The target was a DUF1841 family protein from Alphaproteobacteria.

Target sequence: MQRYDPLEAPDPQEWLALEEQERIAVTKDYHQRARIRLPNATAHAIGHVIVENQIALGDKMPARRTAQRLMEEGLDRHEAIHAIGVVLMGHLHELMKAAKSDGDPNARYFAELERLTAKDWRNLE

Starting nanobody, numbered sequentially along the chain: DVQLQESGGGLVQAGGSLRLSCAASGSNFKIVLMGWWRQAPGKEREFVARIDYQDTTKLADSVKGRFTISIDSAENTLALQMNRLKPEDTAVYYCFAYAVMKYWGQGTQVTVSS

The two are predicted to dock like this:
């Protein structure tokens, strides 16, 4: 991949063929070029890459259709990635808090993505 | 996809020690979180310990001071050192990892006799 731009979906096969460190590096490079200030650029890039990995996996994950739906609702692709990223970070936070699990944690994450709206994102941003 | 294989379970007397291991393989994704959950018969699965990619750890209150979690980065292997074991620690111990999603191992039985 020559240069990553979150506004344009990367080819899934090309994206998945990268090494993970390379995915993180191109994502960090984009945020630097776009002059987006981040408290933890590496942690942000890792979360962003997880979302792109989920999108690239296609029908195995709800992330691709969630991103498409959010864009139909008025977000650009980078905003859609961030909106999914907030849900992902909340999911990871719950896993790290070590509360007893009520069912399948993947299923809860998937259900939350299905409920996510562009309005909810804008109101929380 | 990530595949997780636990080992090191078994039968031990109360007060004894065991070391569980979890080997992760097949990943093309960065593993950002690894840990252990356990399930005793008739109970819900409960958190035991976790470690993230920055080596920040958390343990359940019930095992603090007795269990230690670590990663051997050379072997890409998660370890759980369990000391001063109690019969209440008897459970199937499951390794988990988070990369693109959460993955579970098949579990390893730990039985602590009084």
């Amino acid at each position: 991949m020559q240069r990553y731009d979150p506004l344009e979906a990367p080819d899934p096969q090309e994206w998945l063929a990268l090494e993970e460190q390379e995915r993180i590096a191109v994502t960090k490079d984009y945020h630097q070029r776009a002059r987006i200030r981040l408290p933890n650029a590496t942690a942000h890039a890792i979360g962003h890459v997880i979302v792109e990995n989920q999108i690239a996996l296609g029908d195995k994950m709800p992330a691709r259709r969630t991103a498409q739906r959010l864009m139909e609702e008025g977000l650009d692709r980078h905003e859609a990635i961030h909106a999914i990223g907030v849900v992902l970070m909340g999911h990871l936070h719950e896993l790290m808090k070590a509360a007893k699990s009520d069912g399948d944690p993947n299923a809860r994450y998937f259900a939350e993505l299905e409920r996510l709206t562009a309005k909810d994102w804008r109101n929380l941003e | 996809d990530v595949q997780l294989q636990e080992s090191g379970g078994g039968l031990v007397q109360a007060g004894g020690s065991l070391r569980l291991s979890c080997a992760a393989s097949g990943s093309n994704f960065k593993i950002v979180l690894m840990g252990w959950w356990r399930q005793a018969p008739g109970k819900e699965r409960e958190f035991v310990a976790r470690i993230d990619y920055q080596d920040t750890t958390k343990l359940a209150d019930s095992v603090k001071g007795r269990f230690t979690i670590s990663i051997d980065s050379a072997e890409n292997t998660l370890a759980l050192q369990m000391n001063r074991l109690k019969p209440e620690d008897t459970a199937v111990y499951y390794c988990f990892a988070y990369a693109v999603m959460k993955y579970w191992g098949q579990g390893t039985q730990v039985t602590v006799s009084s």

All structures and outcomes described here were computed, and none was measured experimentally.

## Positions 52 and 100

The first mutant had glutamine in place of the binder's Asp52 (CDR2) and threonine in place of Val100 (CDR3). Asp52 had no steady contact, while Val100 lay against the target's Asn53, Gln54 and Leu57, its backbone hydrogen-bonded to Gln54. Carrying both substitutions, the binder was predicted to attach less firmly than the parent sequence. No reliable pose emerged. Threonine resembles valine in shape, but its hydroxyl may have suited Leu57 poorly.

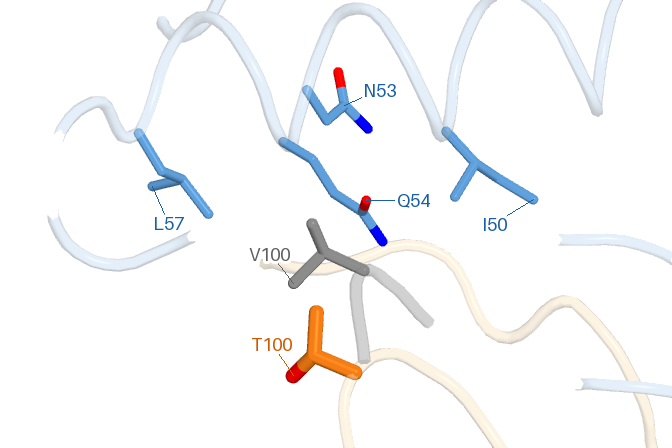
Threonine in place of Val100 near target Asn53, Gln54 and Leu57, with the old side chain gray, the new one orange and target residues blue. Dashes in these pictures mark polar contacts in a single prediction; the text counts only contacts that most of the models share.

## Positions 29 and 98

Leucine went in place of both Phe29 (CDR1) and Tyr98 (CDR3). Phe29 had rested on the target's Leu16, Asn53 and Leu57, and Tyr98 on its helical Leu88, His91, Leu92 and Leu95. The prediction placed this mutant below the parent, with its position uncertain. Leucine is hydrophobic, but perhaps too small to replace one or both rings.

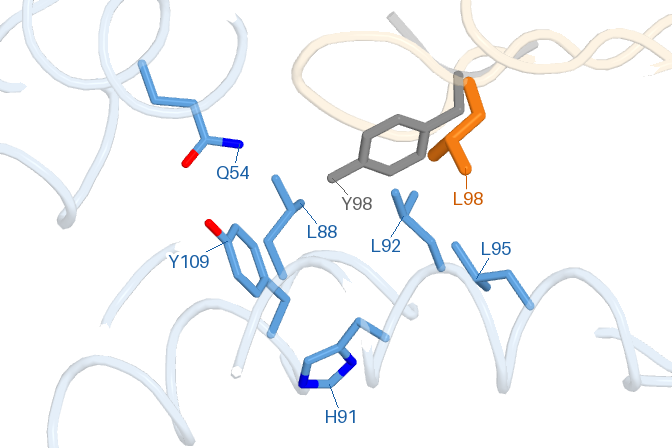
Leucine in place of Tyr98, with target Leu88, His91, Leu92 and Leu95.

## Positions 33 and 100

This mutant had histidine in place of Leu33 (CDR1), which touched the target's Leu95 and Met96, and arginine in place of Val100, beside target Asn53, Gln54 and Leu57. Its modelled interface was likely worse than the parent's. It could not be placed with confidence, possibly because both substitutions brought polar groups against hydrophobic side chains.

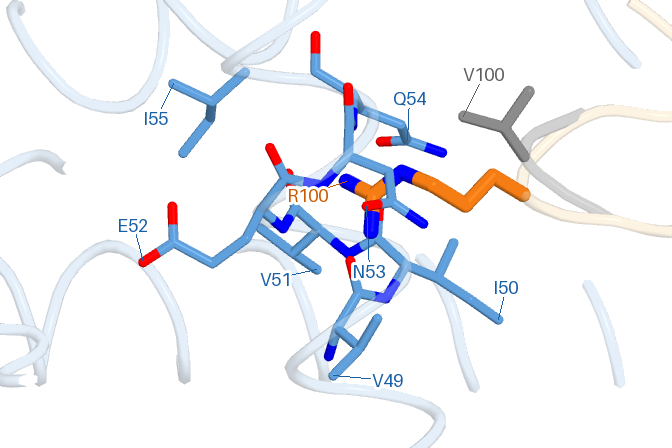
Arginine in place of Val100, laid onto the earlier design's pose near target Ile50, Asn53 and Gln54.

## Positions 29 and 33

Threonine went in place of Phe29, against target Leu16, Asn53 and Leu57, and tyrosine in place of Leu33, against target Leu95 and Met96. Once these were introduced, the predicted interaction weakened. The binding geometry was unresolved, though threonine might have left a gap, or tyrosine crowded its neighbours.

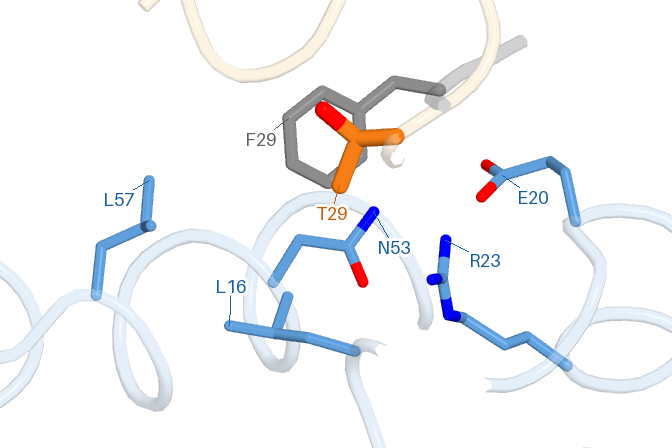
Threonine in place of Phe29, with target Leu16, Asn53 and Leu57.

## Positions 50 and 58

In CDR2, phenylalanine went in place of Arg50 and tyrosine in place of Lys58. Arg50 had leaned on the target's Met96 and hydrogen-bonded to its backbone, while Lys58 only grazed target Met96, Lys97 and Ala98. Computed affinity was lower, and no dependable pose was found. Phenylalanine cannot donate arginine's hydrogen bond, which may have contributed.

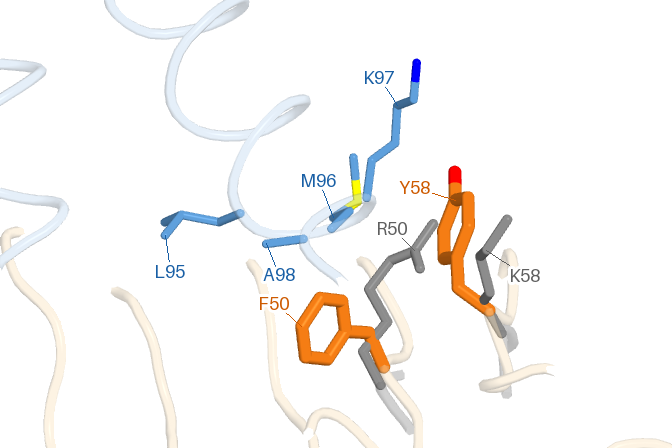
Phenylalanine in place of Arg50 and tyrosine in place of Lys58, near target Met96, Lys97 and Ala98.

## Positions 29 and 101

Leucine was tried again in place of Phe29, at the target's Leu16 patch, now with phenylalanine in place of Met101 (CDR3), which touched the target's loop residue Met61. This mutant was expected to bind worse, and it had no well-defined pose. Both mutants carrying Leu29 had now lost ground, casting suspicion on that substitution without isolating it.

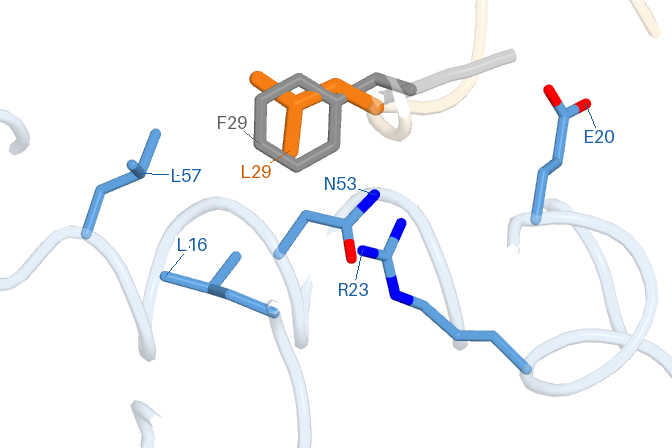
Leucine in place of Phe29, with target Leu16, Asn53 and Leu57.

## Positions 50 and 98

Histidine went in place of Arg50, the partner of target Met96, and lysine in place of Tyr98, which covered target Leu88, His91, Leu92 and Leu95. With these, the binder was predicted to hold less firmly. Its placement was unreliable. A charge among three leucines would plausibly be costly, and histidine may have been too short to reach Met96.

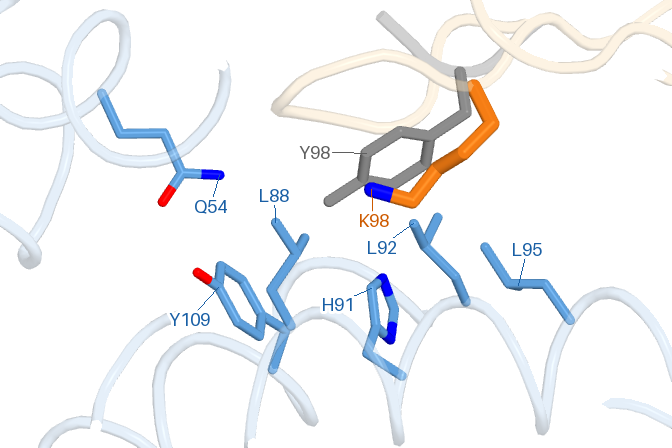
Lysine in place of Tyr98, laid onto the earlier design's pose near target Leu88, His91, Leu92 and Leu95.

## Position 58

Leucine went in place of Lys58, which brushed the target's Met96, Lys97 and Ala98. The calculation put this mutant above the parent, and it became the new parent sequence. Leu58 touched the same residues just as lightly, so the contacts did not explain the gain. Removing a positive charge near target Lys97 may have helped.

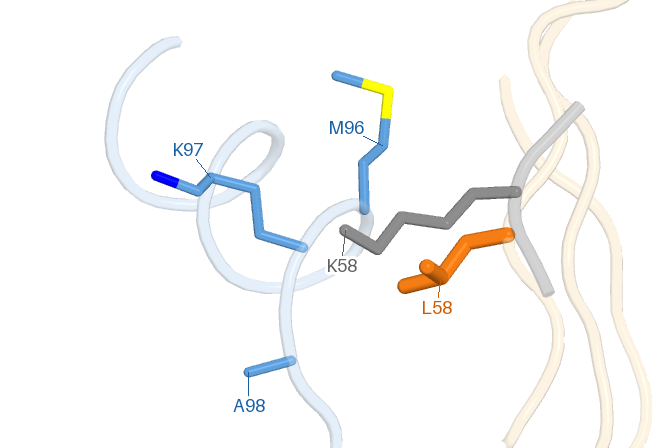
Leucine in place of Lys58, with target Met96, Lys97 and Ala98.

## Position 29

Histidine went in place of Phe29, which in the new parent met target Arg23 as well as Leu16, Asn53 and Leu57. The predicted interface was far worse, with no trustworthy pose. This single substitution suggested that a ring alone was insufficient. The two target leucines probably needed a large nonpolar surface, consistent with the earlier leucine and threonine mutants.

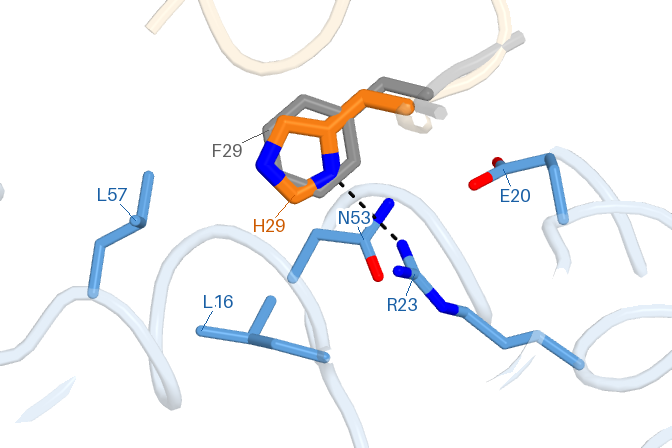
Histidine in place of Phe29, with target Leu16, Arg23, Asn53 and Leu57.

## Positions 33 and 50

This mutant had tryptophan in place of Leu33, which contacted target Leu95 and Met96, and glycine in place of Arg50, which also held Met96. With both introduced, the modelled interaction weakened. The complex was poorly defined. Tryptophan may have been too bulky, while glycine left no side chain to engage Met96.

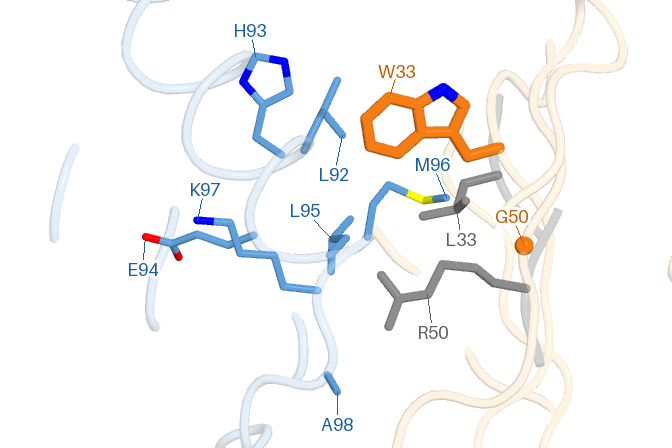
Tryptophan in place of Leu33 and glycine in place of Arg50, near target Leu95 and Met96.

## Positions 32 and 53

Tyrosine went in place of Val32 (CDR1), which touched target Ile50, and valine in place of Tyr53 (CDR2), which touched target Ile46. Predicted affinity was about unchanged, so the parent was kept.

Tyr32 reached the target's Glu20, Ile46 and Ile50 and hydrogen-bonded to Glu20, whereas Val53 had no steady partner. The binder's Phe29 lost target Arg23, and its Lys30 lost both Ile46 and a backbone hydrogen bond to Glu20. Gains and losses apparently cancelled.

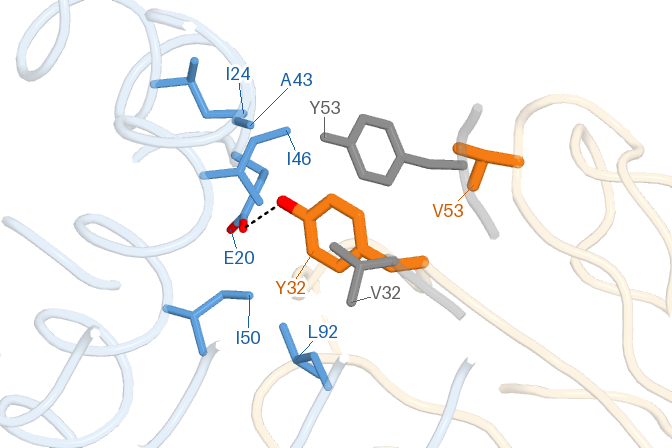
Tyrosine in place of Val32 and valine in place of Tyr53, near target Glu20, Ile46 and Ile50.

## Positions 52 and 53

Tyrosine went in place of Asp52, which by now lay against target Met96, and phenylalanine in place of Tyr53, beside target Ile46. This mutant was expected to bind worse. No convincing pose was obtained, so crowding by the new ring at 52 could not be distinguished from loss of the hydroxyl at 53.

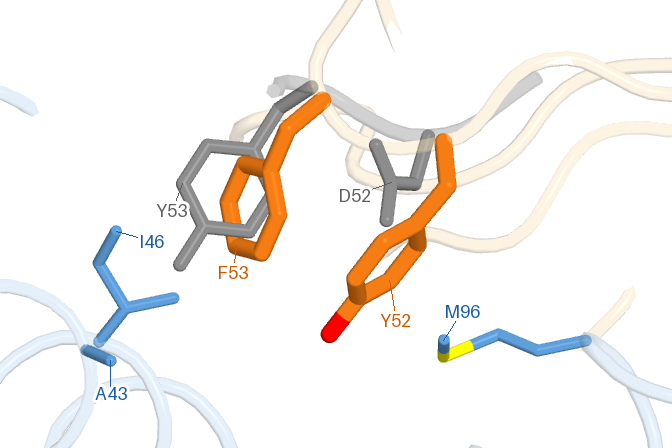
Tyrosine in place of Asp52 and phenylalanine in place of Tyr53, with target Ala43, Ile46 and Met96.

## Position 98

Phenylalanine went in place of Tyr98, which sat on target Leu88, His91, Leu92 and Leu95. The binder was predicted to attach about as firmly as before, and the parent was retained. Phe98 kept the same partners, suggesting that the ring did the work and the hydroxyl added little.

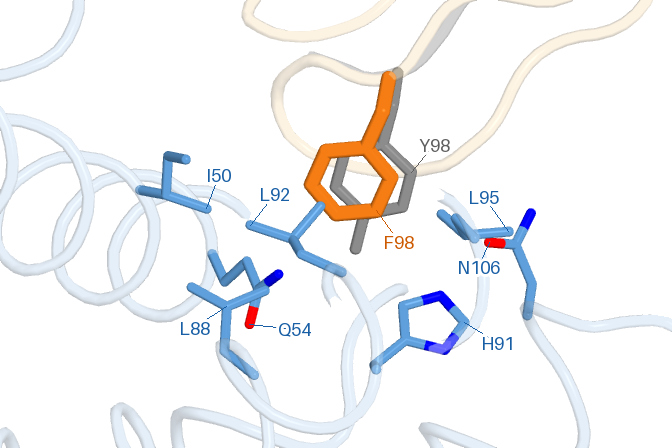
Phenylalanine in place of Tyr98, with target Leu88, His91, Leu92 and Leu95.

## Positions 56 and 102

Serine went in place of Thr56 (CDR2), which had no steady contact, and leucine in place of Lys102 (CDR3), whose only steady contact in this parent was a backbone hydrogen bond to target Asn106. The prediction placed this mutant far above the parent, and both substitutions were carried forward.

Leu102 kept that bond and nestled against the target's Leu95 and Pro105, while Ser56 remained unengaged. Elsewhere, the binder's Asn28 lost hydrogen bonds to target Arg23 and the Leu18 backbone, and Leu33 lost target Leu95. The hydrophobic packing at 102 was a plausible explanation, although neither substitution was tested alone.

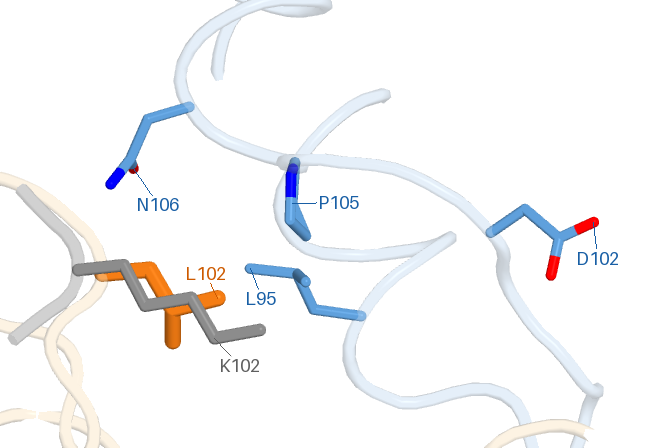
Leucine in place of Lys102, with target Leu95, Pro105 and Asn106.

## Positions 53 and 102

Isoleucine went in place of both Tyr53, against target Ile46, and Leu102, against target Leu95 and Pro105. The computed interface was likely worse than the parent's. Ile102 preserved its contacts and backbone bond and added packing with target Asn106, but Ile53 had no steady partner. Uncovering Ile46 may have mattered here because, unlike in the Val53 mutant, there was no Tyr32 to compensate.

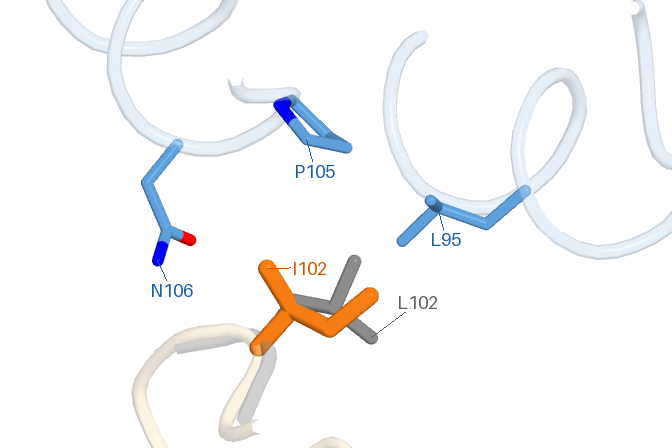
Isoleucine in place of Leu102, with target Leu95, Pro105 and Asn106.

## Positions 32 and 99

Isoleucine went in place of Val32, now only skimming target Ile46 and Ile50, and leucine in place of Ala99 (CDR3), which just grazed Ile50. Once both were introduced, the predicted interaction strengthened, and they were kept.

Ile32 settled against Ile50, while Leu99 still hardly reached it. The binder's Asn28 regained both hydrogen bonds and Met101 picked up target Phe110, although Leu102 lost target Leu95. The extra hydrophobic bulk may have improved the overall seating, but the two contributions could not be separated.

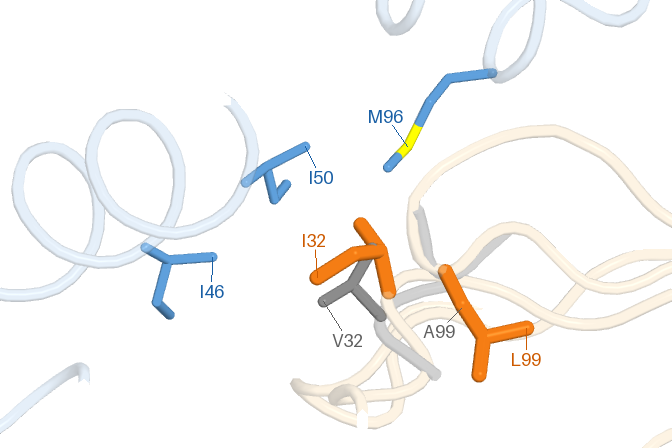
Isoleucine in place of Val32 and leucine in place of Ala99, with target Ile46, Ile50 and Met96.

## What the predictions favored

That last mutant was the best overall, with a confidently modelled interface and predicted binding far better than at the start. It carried Ile32, Ser56, Leu58, Leu99 and Leu102.

Final sequence: DVQLQESGGGLVQAGGSLRLSCAASGSNFKIILMGWWRQAPGKEREFVARIDYQDSTLLADSVKGRFTISIDSAENTLALQMNRLKPEDTAVYYCFAYLVMLYWGQGTQVTVSS

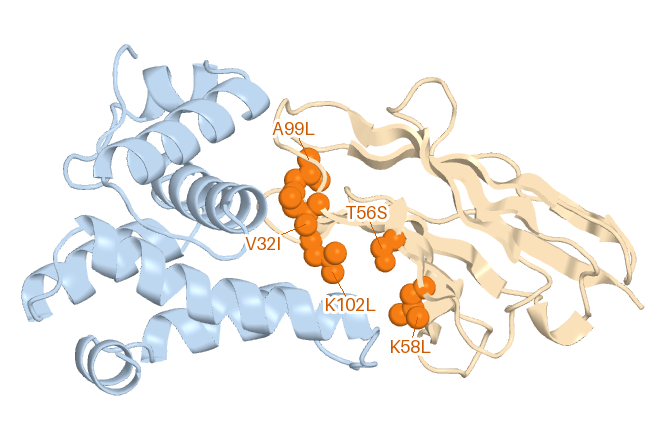
The final complex, with the target pale blue, the binder pale orange and side chains that differ from the start as orange spheres.

The predictions favored hydrophobic coverage of the target's helices, with two aromatic anchors on the binder: phenylalanine at 29, against Leu16, Arg23, Asn53 and Leu57, and tyrosine or phenylalanine at 98, against Leu88, His91, Leu92 and Leu95. Around them, the best design used aliphatic side chains, with Ile32 on target Ile50, Leu33 on Met96, Val100 on Leu57 and Leu102 on Pro105. Binder Met101 reached target Met61 and Phe110, Arg50 lay on Met96, and Tyr53 covered Ile46. Hydrogen bonds came from Asn28 and the backbones of binder residues 30, 100 and 102. At the rim, leucine was preferred to lysine at 58.

The clearest thing to avoid was histidine at 29. On the weaker evidence of paired substitutions, the predictions also disfavored smaller side chains at 29, nonaromatic ones at 98, polar ones at 100, rings at 33, replacing Arg50, and leaving the target's Ile46 without a partner for the ring lost at 53.